Changes to a minibinder against a Lachnospiraceae NUDIX hydrolase

The target was a NUDIX family hydrolase from Lachnospiraceae, possibly one domain of the full protein.

Target sequence: MLIAERIRGRRKTMSEQIKRVNRELKFKGTIIDFYQDTMEINGDHTVVWDFIKHKGAAAVVPVTEDGKILMVRQYRNALERYTLEIPAGALDEEGEPGFKCAARELEEETGYKSEELEWLITLRTTVAFCNEKIEVYVAKNLIPSNSI

Starting binder sequence: MTDDEKAAYKGAVVHSQLQLDLEEMKGKEITFNIGEYDVKIDFKNGIPITVTKDGKSLTYPVV

Predicted structure:
Amino acid sequence: MLIAERIRGRRKTMSEQIKRVNRELKFKGTIIDFYQDTMEINGDHTVVWDFIKHKGAAAVVPVTEDGKILMVRQYRNALERYTLEIPAGALDEEGEPGFKCAARELEEETGYKSEELEWLITLRTTVAFCNEKIEVYVAKNLIPSNSI
Amino acid sequence: MTDDEKAAYKGAVVHSQLQLDLEEMKGKEITFNIGEYDVKIDFKNGIPITVTKDGKSLTYPVV
Repeated sequence: MLIAERIRGRRKTMSEQIKRVNRELKFKGTIIDFYQDTMEINGDHTVVWDFIKHKGAAAVVPVTEDGKILMVRQYRNALERYTLEIPAGALDEEGEPGFKCAARELEEETGYKSEELEWLITLRTTVAFCNEKIEVYVAKNLIPSNSI
Repeated sequence: MTDDEKAAYKGAVVHSQLQLDLEEMKGKEITFNIGEYDVKIDFKNGIPITVTKDGKSLTYPVV
């Protein structure tokens, strides 16, 4: 039964009131935690929504001296192919500063580092069922990091 | 960063996140707005990102 159909038939209101009354861990994965949330609608009835908890990520737009944007090939198992993407990776732990993660992932994925990262935009990527947040930075003045 | 640089770099972010079906996009482009800029991503030649404002364009190649 679609909640929208019941609401459309009513003349009287009011923005829909939605409250989470329970969140239950159903499966602890390698990189995600899967929950089911019990949601109370208008004090009237409940529904169950799936929720995936993600600790967050950072990404970086690396810019060369001549203004070109550097990207990397990334295998994405969900797509079963390689993509062309800006460097990115998950936080090492919840609460890690995004600029620190962005700097680490830049160096690991490109072999370059930068002394100054500037915040560009923050993304919410999978809002239907996941709380993933990605802080995106721009890195200029790229320096090779292969000093062995 | 300048406002045109920000728009172009956000275009790169859009490309990176969207991952359009490349077979369907062969030889095509997408265009959208960021503020006053028209941002174009071209899937023909190396995926350059072009930002246009007031009839003037700047192009940022991807490597």

All structures and binding outcomes described here were computational predictions, and none was measured.

1. The change p.Tyr9Phe was predicted to bind much more weakly than the template, the best design so far, which at this point was the starting binder. Tyr9, in the binder's first helix, lay against the target's Val61, Val63, Ile69, Leu120, Val138 and Lys140, a largely nonpolar patch well suited to an aromatic ring. Phenylalanine kept the ring and lacked only the hydroxyl, yet the candidate could not be placed reliably on the target. The hydroxyl had made no identified hydrogen bond, so the contacts did not explain the loss.

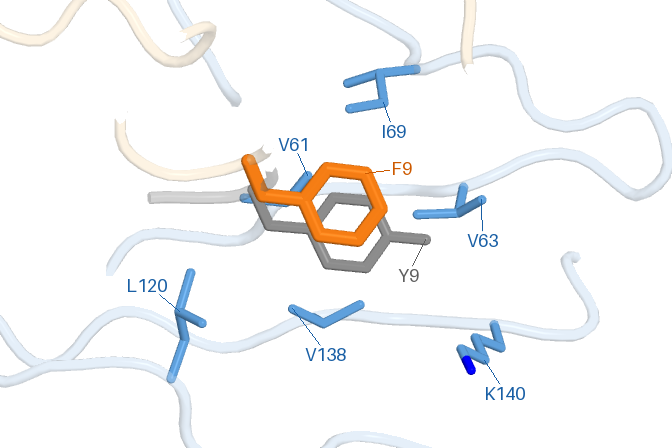
The p.Tyr9Phe change beside target Val61, Val63, Ile69, Leu120, Val138 and Lys140, with the old side chain gray, the new one orange and target residues blue. Throughout, dashed lines are the polar contacts of just the one model drawn; the description keeps to bonds found in a majority of the models.

2. With p.Val62Ala, predicted binding was far weaker. Val62, in the binder's fourth strand, had rested on target Met71, between binder residues that hydrogen-bonded to the target's backbone. The alanine variant yielded no dependable model of the complex. Alanine offers less nonpolar surface than valine and favors strands less, so it may have weakened both the contact and the strand presenting it.

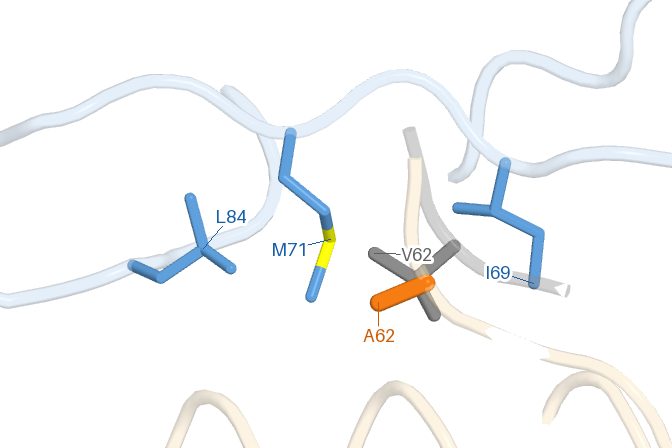
The p.Val62Ala change with target Ile69, Met71 and Leu84.

3. The change p.Ser16Arg was predicted to be strongly deleterious. In the template, this first-helix serine touched target Glu85 and formed a hydrogen bond with the backbone of target Ile86. Arginine might in principle have paired with the glutamate, but no convincing bound arrangement emerged. A small hydroxyl reaching the target's main chain implies a close fit, which a much longer side chain probably could not reproduce.

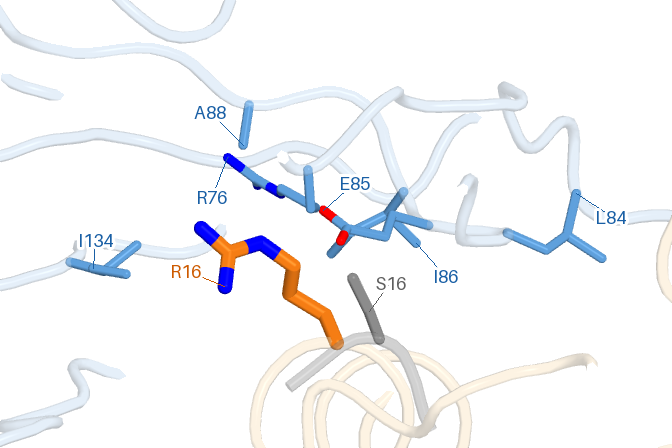
The p.Ser16Arg change with nearby target residues, including Leu84, Glu85 and Ile86.

4. The candidate carrying p.Tyr9Arg was predicted to bind much worse, and its position on the target was uncertain. The change took the aromatic ring away from the patch around target Val61, Ile69 and Leu120 and supplied a flexible, positively charged chain. Burying that charge among nonpolar groups, close to target Lys140, would plausibly have been costly.

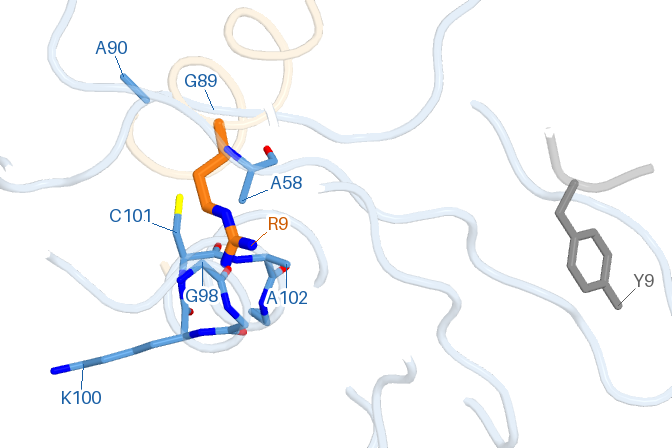
The p.Tyr9Arg variant laid onto the earlier design's pose, with target Ala58, Gly89, Ala90 and Gly98 through Ala103 drawn.

5. The change p.Lys10Arg was predicted to impair binding severely. Lys10, on the first helix, had leaned on target Leu120 and Ile121, presumably through the hydrocarbon part of its side chain. Arginine preserved the charge, but the complex could no longer be modelled with confidence. Its broad guanidinium group may have fitted poorly against these nonpolar residues, although the contacts did not establish a cause.

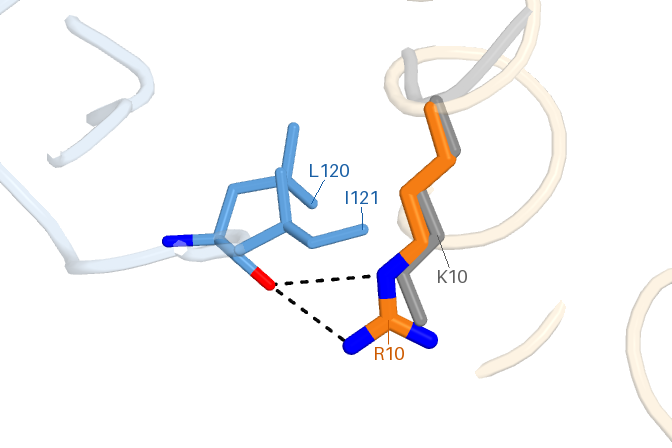
The p.Lys10Arg change with target Leu120 and Ile121.

6. The change p.Leu20Gly was predicted to be neutral. Leu20, in the loop after the first helix, had only grazed target Arg81. Glycine made similarly faint contact with target Arg81, Thr83 and Leu84, while binder His15 gained a side-on contact with that leucine. The large side chain at position 20 apparently contributed little, but removing it brought no clear benefit, and the template was retained.

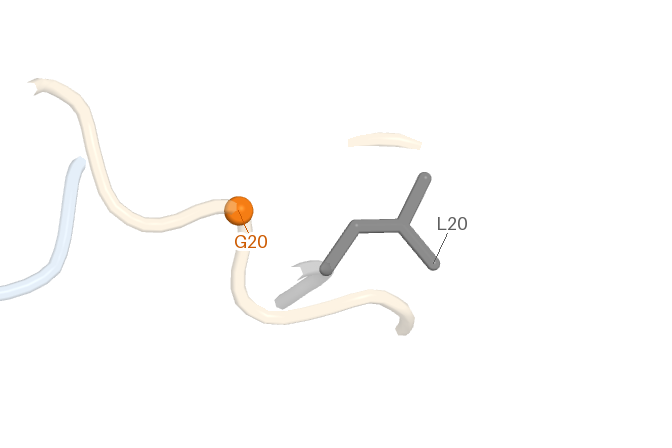
The p.Leu20Gly change, with no target residue near enough to be drawn.

7. For p.Ala12Arg, predicted binding was much weaker. Ala12 pointed from the first helix onto target Ile69, a residue also contacted by binder Tyr9 and Tyr60. With arginine there, no trustworthy placement was found. The likely reading was that a methyl group suited this crowded, nonpolar spot, whereas a long charged chain had little room.

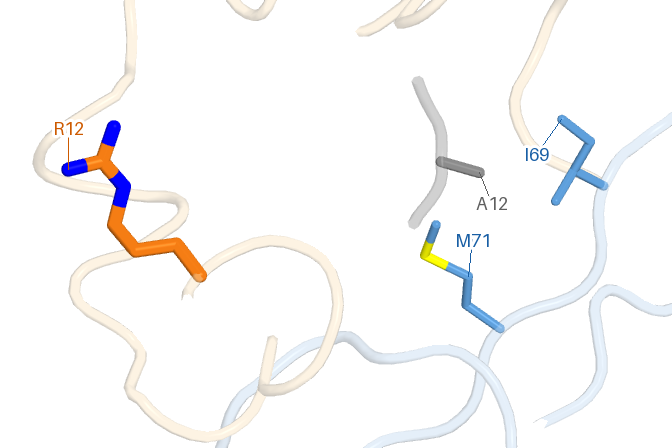
The p.Ala12Arg variant laid onto the earlier design's pose, with target Ile69 and Met71.

8. The candidate with p.Pro48Lys was predicted to bind much more tightly and became the template. Position 48 lay in the binder's third strand, and neither proline nor lysine made persistent contact with the target. The new interaction appeared elsewhere, between binder Leu22 and target Leu84. Proline lacks a backbone amide hydrogen and often distorts a sheet, so its replacement may have steadied the binder's fold and helped position the contact surfaces indirectly.

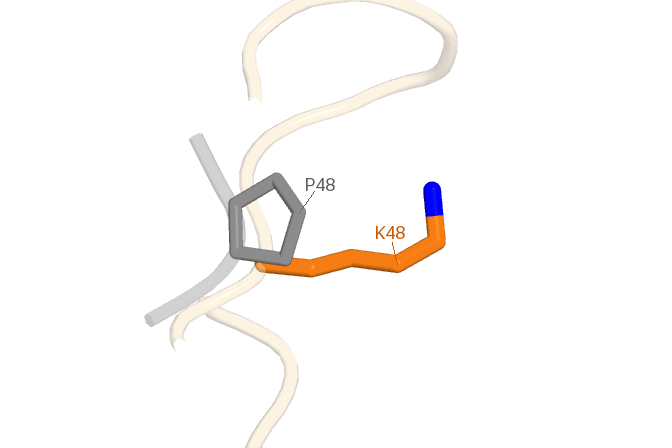
The p.Pro48Lys change, with no target residue within drawing range.

9. The change p.Val14Ile was predicted to impair binding. Although it lay in the first helix, neither residue at position 14 engaged the target consistently. Binder Val13 gained a contact with target Val136, while the recently acquired contact between binder Leu22 and target Leu84 disappeared. The extra carbon may have shifted how the helix sat in this template, but that explanation was tentative. Valine stayed.

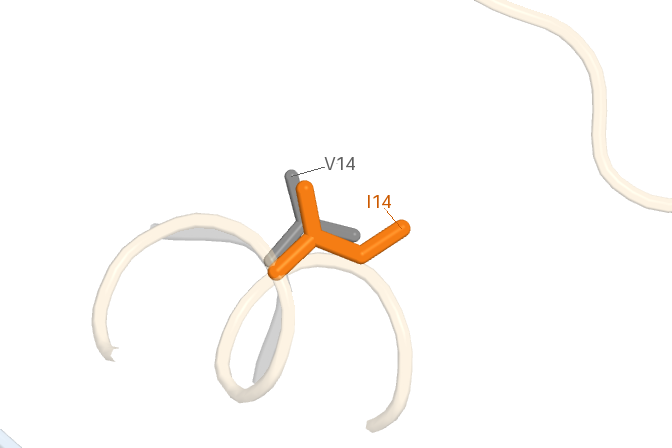
The p.Val14Ile change, with no target residue close enough to show.

10. The change p.His15Leu was predicted to improve binding and was carried forward. His15, in the first helix, had touched target Met71 and hydrogen-bonded to the backbone of target Leu84. Leucine kept the methionine contact but gave up the hydrogen bond, and binder Gln19 lost its contact with target Leu79. Leucine's better match to a nonpolar methionine, together with its preference for helices, may have outweighed those losses. A hydrogen bond can be worth little when its partners must first shed water to form it.

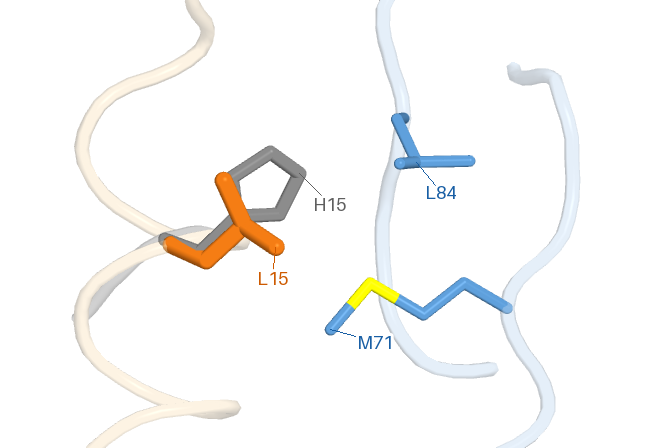
The p.His15Leu change with target Met71 and Leu84.

11. With p.Glu5Ile, the binder was predicted to bind far more weakly. Glu5, early in the first helix, had formed a salt bridge with target Lys140, whereas isoleucine found no stable partner. Binder Tyr9 also lost contact with that lysine, and binder Met1 with target Leu120. These losses suggested that the charge pair helped hold the start of the helix against the target.

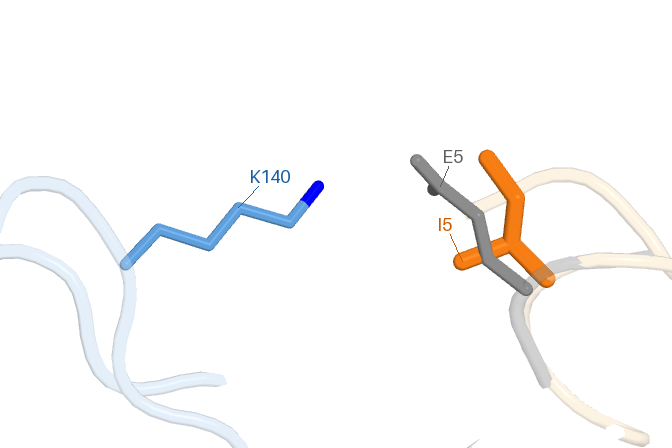
The p.Glu5Ile change with target Lys140.

12. The change p.Val14Ile, now made in the template containing Leu15, was predicted to be neutral. Again neither side chain maintained contact with the target, and this time no contacts shifted elsewhere. The penalty seen in candidate 9 therefore seemed to depend on the surrounding sequence or on variation between predictions. Isoleucine offered no advantage in either setting and was not adopted.

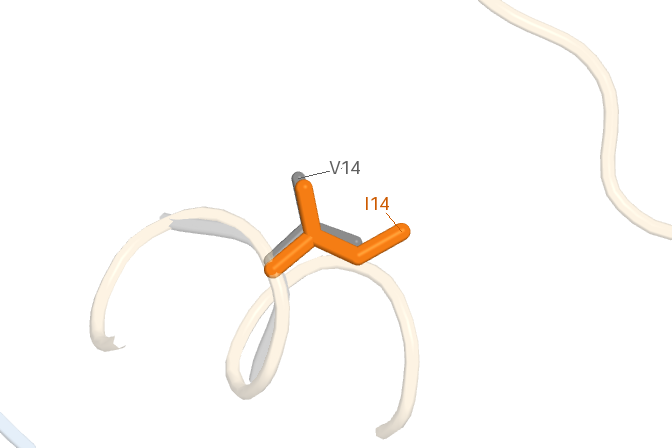
The p.Val14Ile change in the Leu15 template, with no target residue near enough to be drawn.

13. Together, p.Glu5Arg, p.Ser16Val, p.Leu22Gln and p.Ile49Ala were predicted to be strongly deleterious, leaving no reliable model of the complex. In the first helix, arginine put a like charge where Glu5 had paired with target Lys140, and valine removed the hydroxyl with which Ser16 could bond to the backbone of target Ile86. Glutamine made the loop residue facing target Leu84 polar, and alanine shortened a third-strand residue that had only brushed target Ile69. The first two changes echoed earlier losses at those positions, but no single change could be blamed.

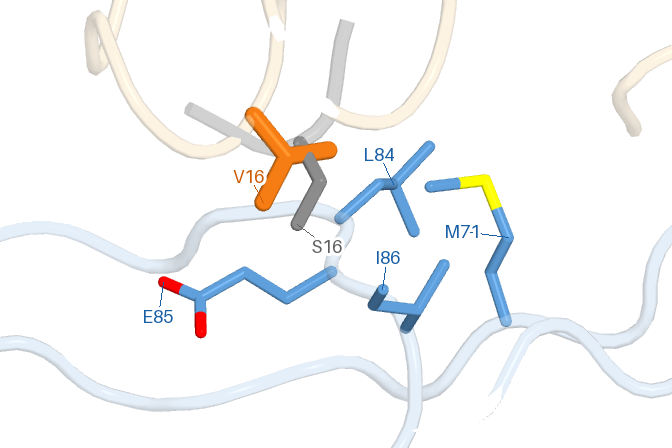
The p.Ser16Val change with target Met71, Leu84, Glu85 and Ile86.

14. The combination of p.Tyr9Phe, p.Asn33Leu, p.Asp42Ser and p.Asn45Asp was predicted to bind better, and all four changes entered the template. Phe9 contacted the same target residues as tyrosine had. Positions 33, 42 and 45, in the binder's first strand, second strand and a loop respectively, had no lasting contact with the target before or after. Elsewhere, the backbone of binder Met1 gained a hydrogen bond to target Glu118, while binder Lys6 settled against target Leu120 and binder Tyr60 against target Gly67. The gain could not be assigned to one change. Still, the contrast with candidate 1 showed that phenylalanine could occupy this patch in a suitable sequence background.

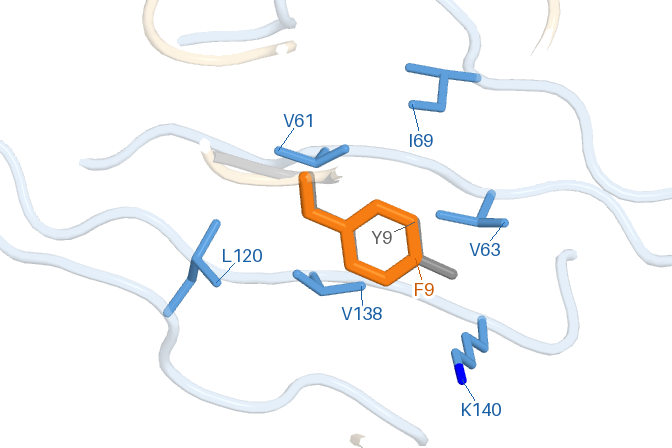
The p.Tyr9Phe change with target Val61, Val63, Ile69, Leu120, Val138 and Lys140.

15. The reversion p.Leu33Asn left predicted binding about the same. Neither side chain at this first-strand position interacted steadily with the target. Because it undid just one of the preceding changes, this candidate suggested that Leu33 was not needed for their benefit. The template kept leucine.

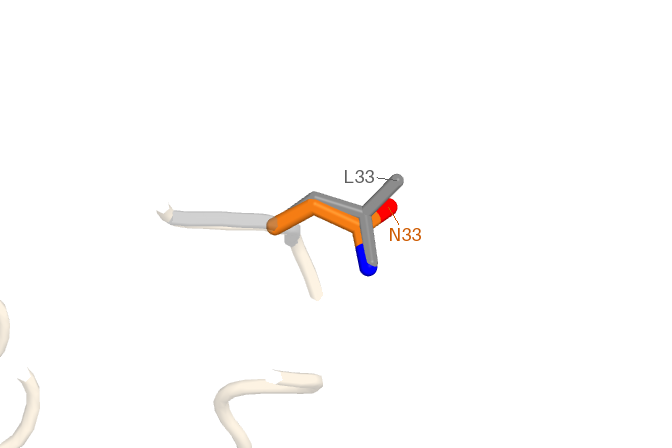
The p.Leu33Asn change, with no target residue close enough to show.

16. The candidate with p.Val63Lys was predicted to bind worse. Binder Val63, at the end of the fourth strand, had lain against target Lys68 and Leu70 and made main-chain hydrogen bonds with target Ile69 and Met71. Lysine preserved those bonds and the Leu70 contact but lost contact with Lys68. Repulsion between the lysines, or the loss of valine's compact, strand-favoring shape, could have accounted for the decline.

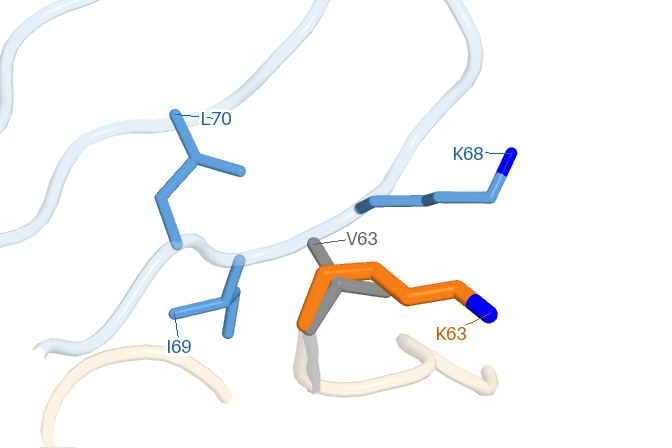
The p.Val63Lys change with target Lys68, Ile69 and Leu70.

17. For p.Asp21Leu, predicted binding was far weaker. Asp21, in the loop after the first helix, had made only marginal contact with target Arg81, and leucine made none that persisted. However, the backbones of binder Gln19 and Leu20 both lost their hydrogen bonds to that arginine, and binder Phe9 lost contact with target Lys140. A new salt bridge from binder Glu23 to target Arg81 did not compensate. Aspartate may have shaped the loop, or attracted the arginine, so that the neighboring backbone could engage it.

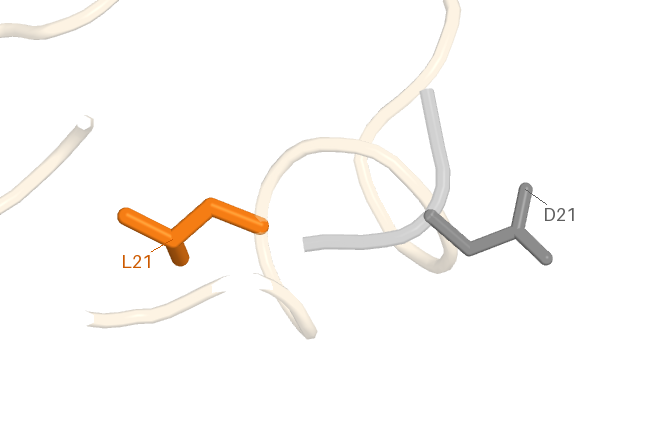
The p.Asp21Leu change, with the old binder laid onto the new pose and no target residue near enough to be drawn.

18. The set p.Glu5Tyr, p.Val13Ala, p.Tyr60Trp and p.Val63Ser was predicted to impair binding greatly, and no credible bound arrangement remained. In the first helix, it removed the charge paired with target Lys140 and shrank the side chain resting on target Leu123. In the fourth strand, it enlarged the ring beside target Gly67 and Ile69 and placed a small polar residue by target Lys68 and Leu70. Both main contact regions were disturbed at once, so the individual effects could not be separated.

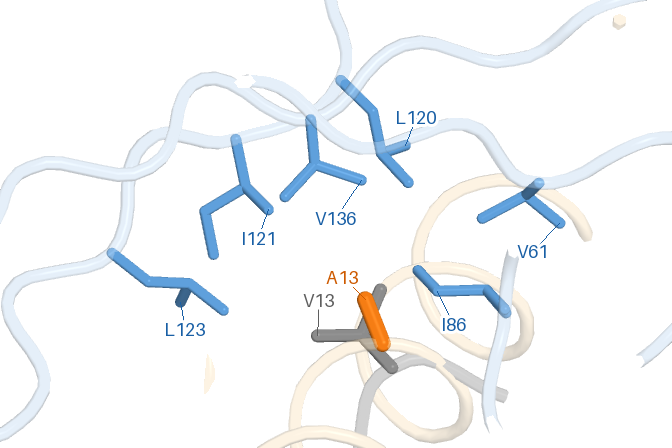
The p.Val13Ala change with target Val61, Ile86, Leu120, Ile121, Leu123 and Val136.

19. The change p.Gln19His was predicted to be neutral. This loop residue kept its backbone hydrogen bond to target Arg81 and its contact with target Thr83, and histidine also reached target Glu85 and hydrogen-bonded to it. The added bond brought no clear gain, perhaps because water competed for the same polar groups. Glutamine was retained.

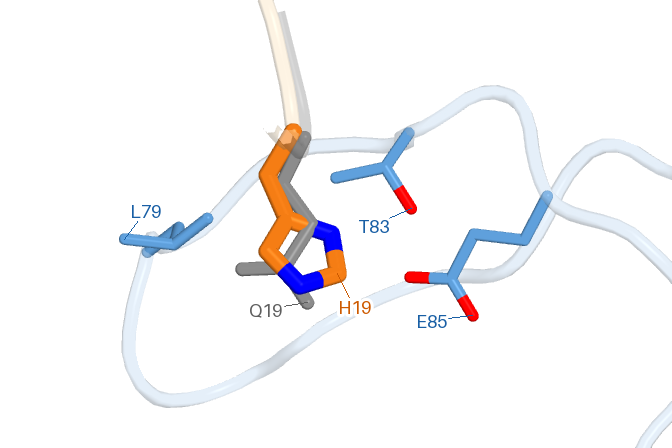
The p.Gln19His change with target Leu79, Thr83 and Glu85.

The best design overall was candidate 14, which was predicted to bind much more tightly than the starting binder and had a confidently modelled interface. It carried p.Tyr9Phe, p.His15Leu, p.Asn33Leu, p.Asp42Ser, p.Asn45Asp and p.Pro48Lys.

Final binder sequence: MTDDEKAAFKGAVVLSQLQLDLEEMKGKEITFLIGEYDVKISFKDGIKITVTKDGKSLTYPVV

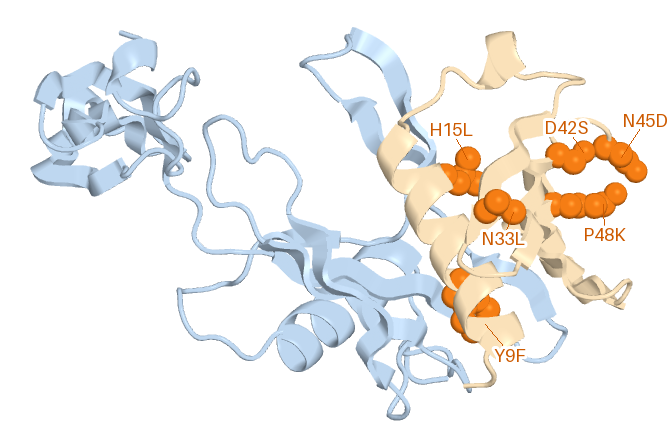
The whole final complex, with the target pale blue, the binder pale orange and the side chains that differ from the start shown as orange spheres.

The predictions favored a binder that laid a helix across the target's nonpolar surface and paired a strand with its backbone. On the helix, they favored an aromatic ring at position 9 against the patch around target Val61, Ile69 and Leu120, with the choice of phenylalanine or tyrosine depending on the background. They also favored a small alanine at 12 against target Ile69, leucine at 15 against target Met71, and lysine over arginine at 10 beside target Leu120. The preferred polar anchors were binder Glu5, opposite target Lys140, and the small hydroxyl of binder Ser16, at the backbone of target Ile86.

In the strand, binder Pro61 and Val63 supplied the main-chain hydrogen bonds, and valine was preferred at both 62 and 63. In the loop, the predictions favored keeping Asp21, with the backbone of binder residues 19 and 20 bonded to target Arg81, while the side chains at 19 and 20 tolerated the replacements tried. Away from the interface, lysine was much preferred to proline at binder position 48. The changes to avoid, on these predictions, were arginine at the closely fitted helix positions, loss of the acidic residues at 5 or 21, and shrinking or charging the valines at the end of the pairing strand.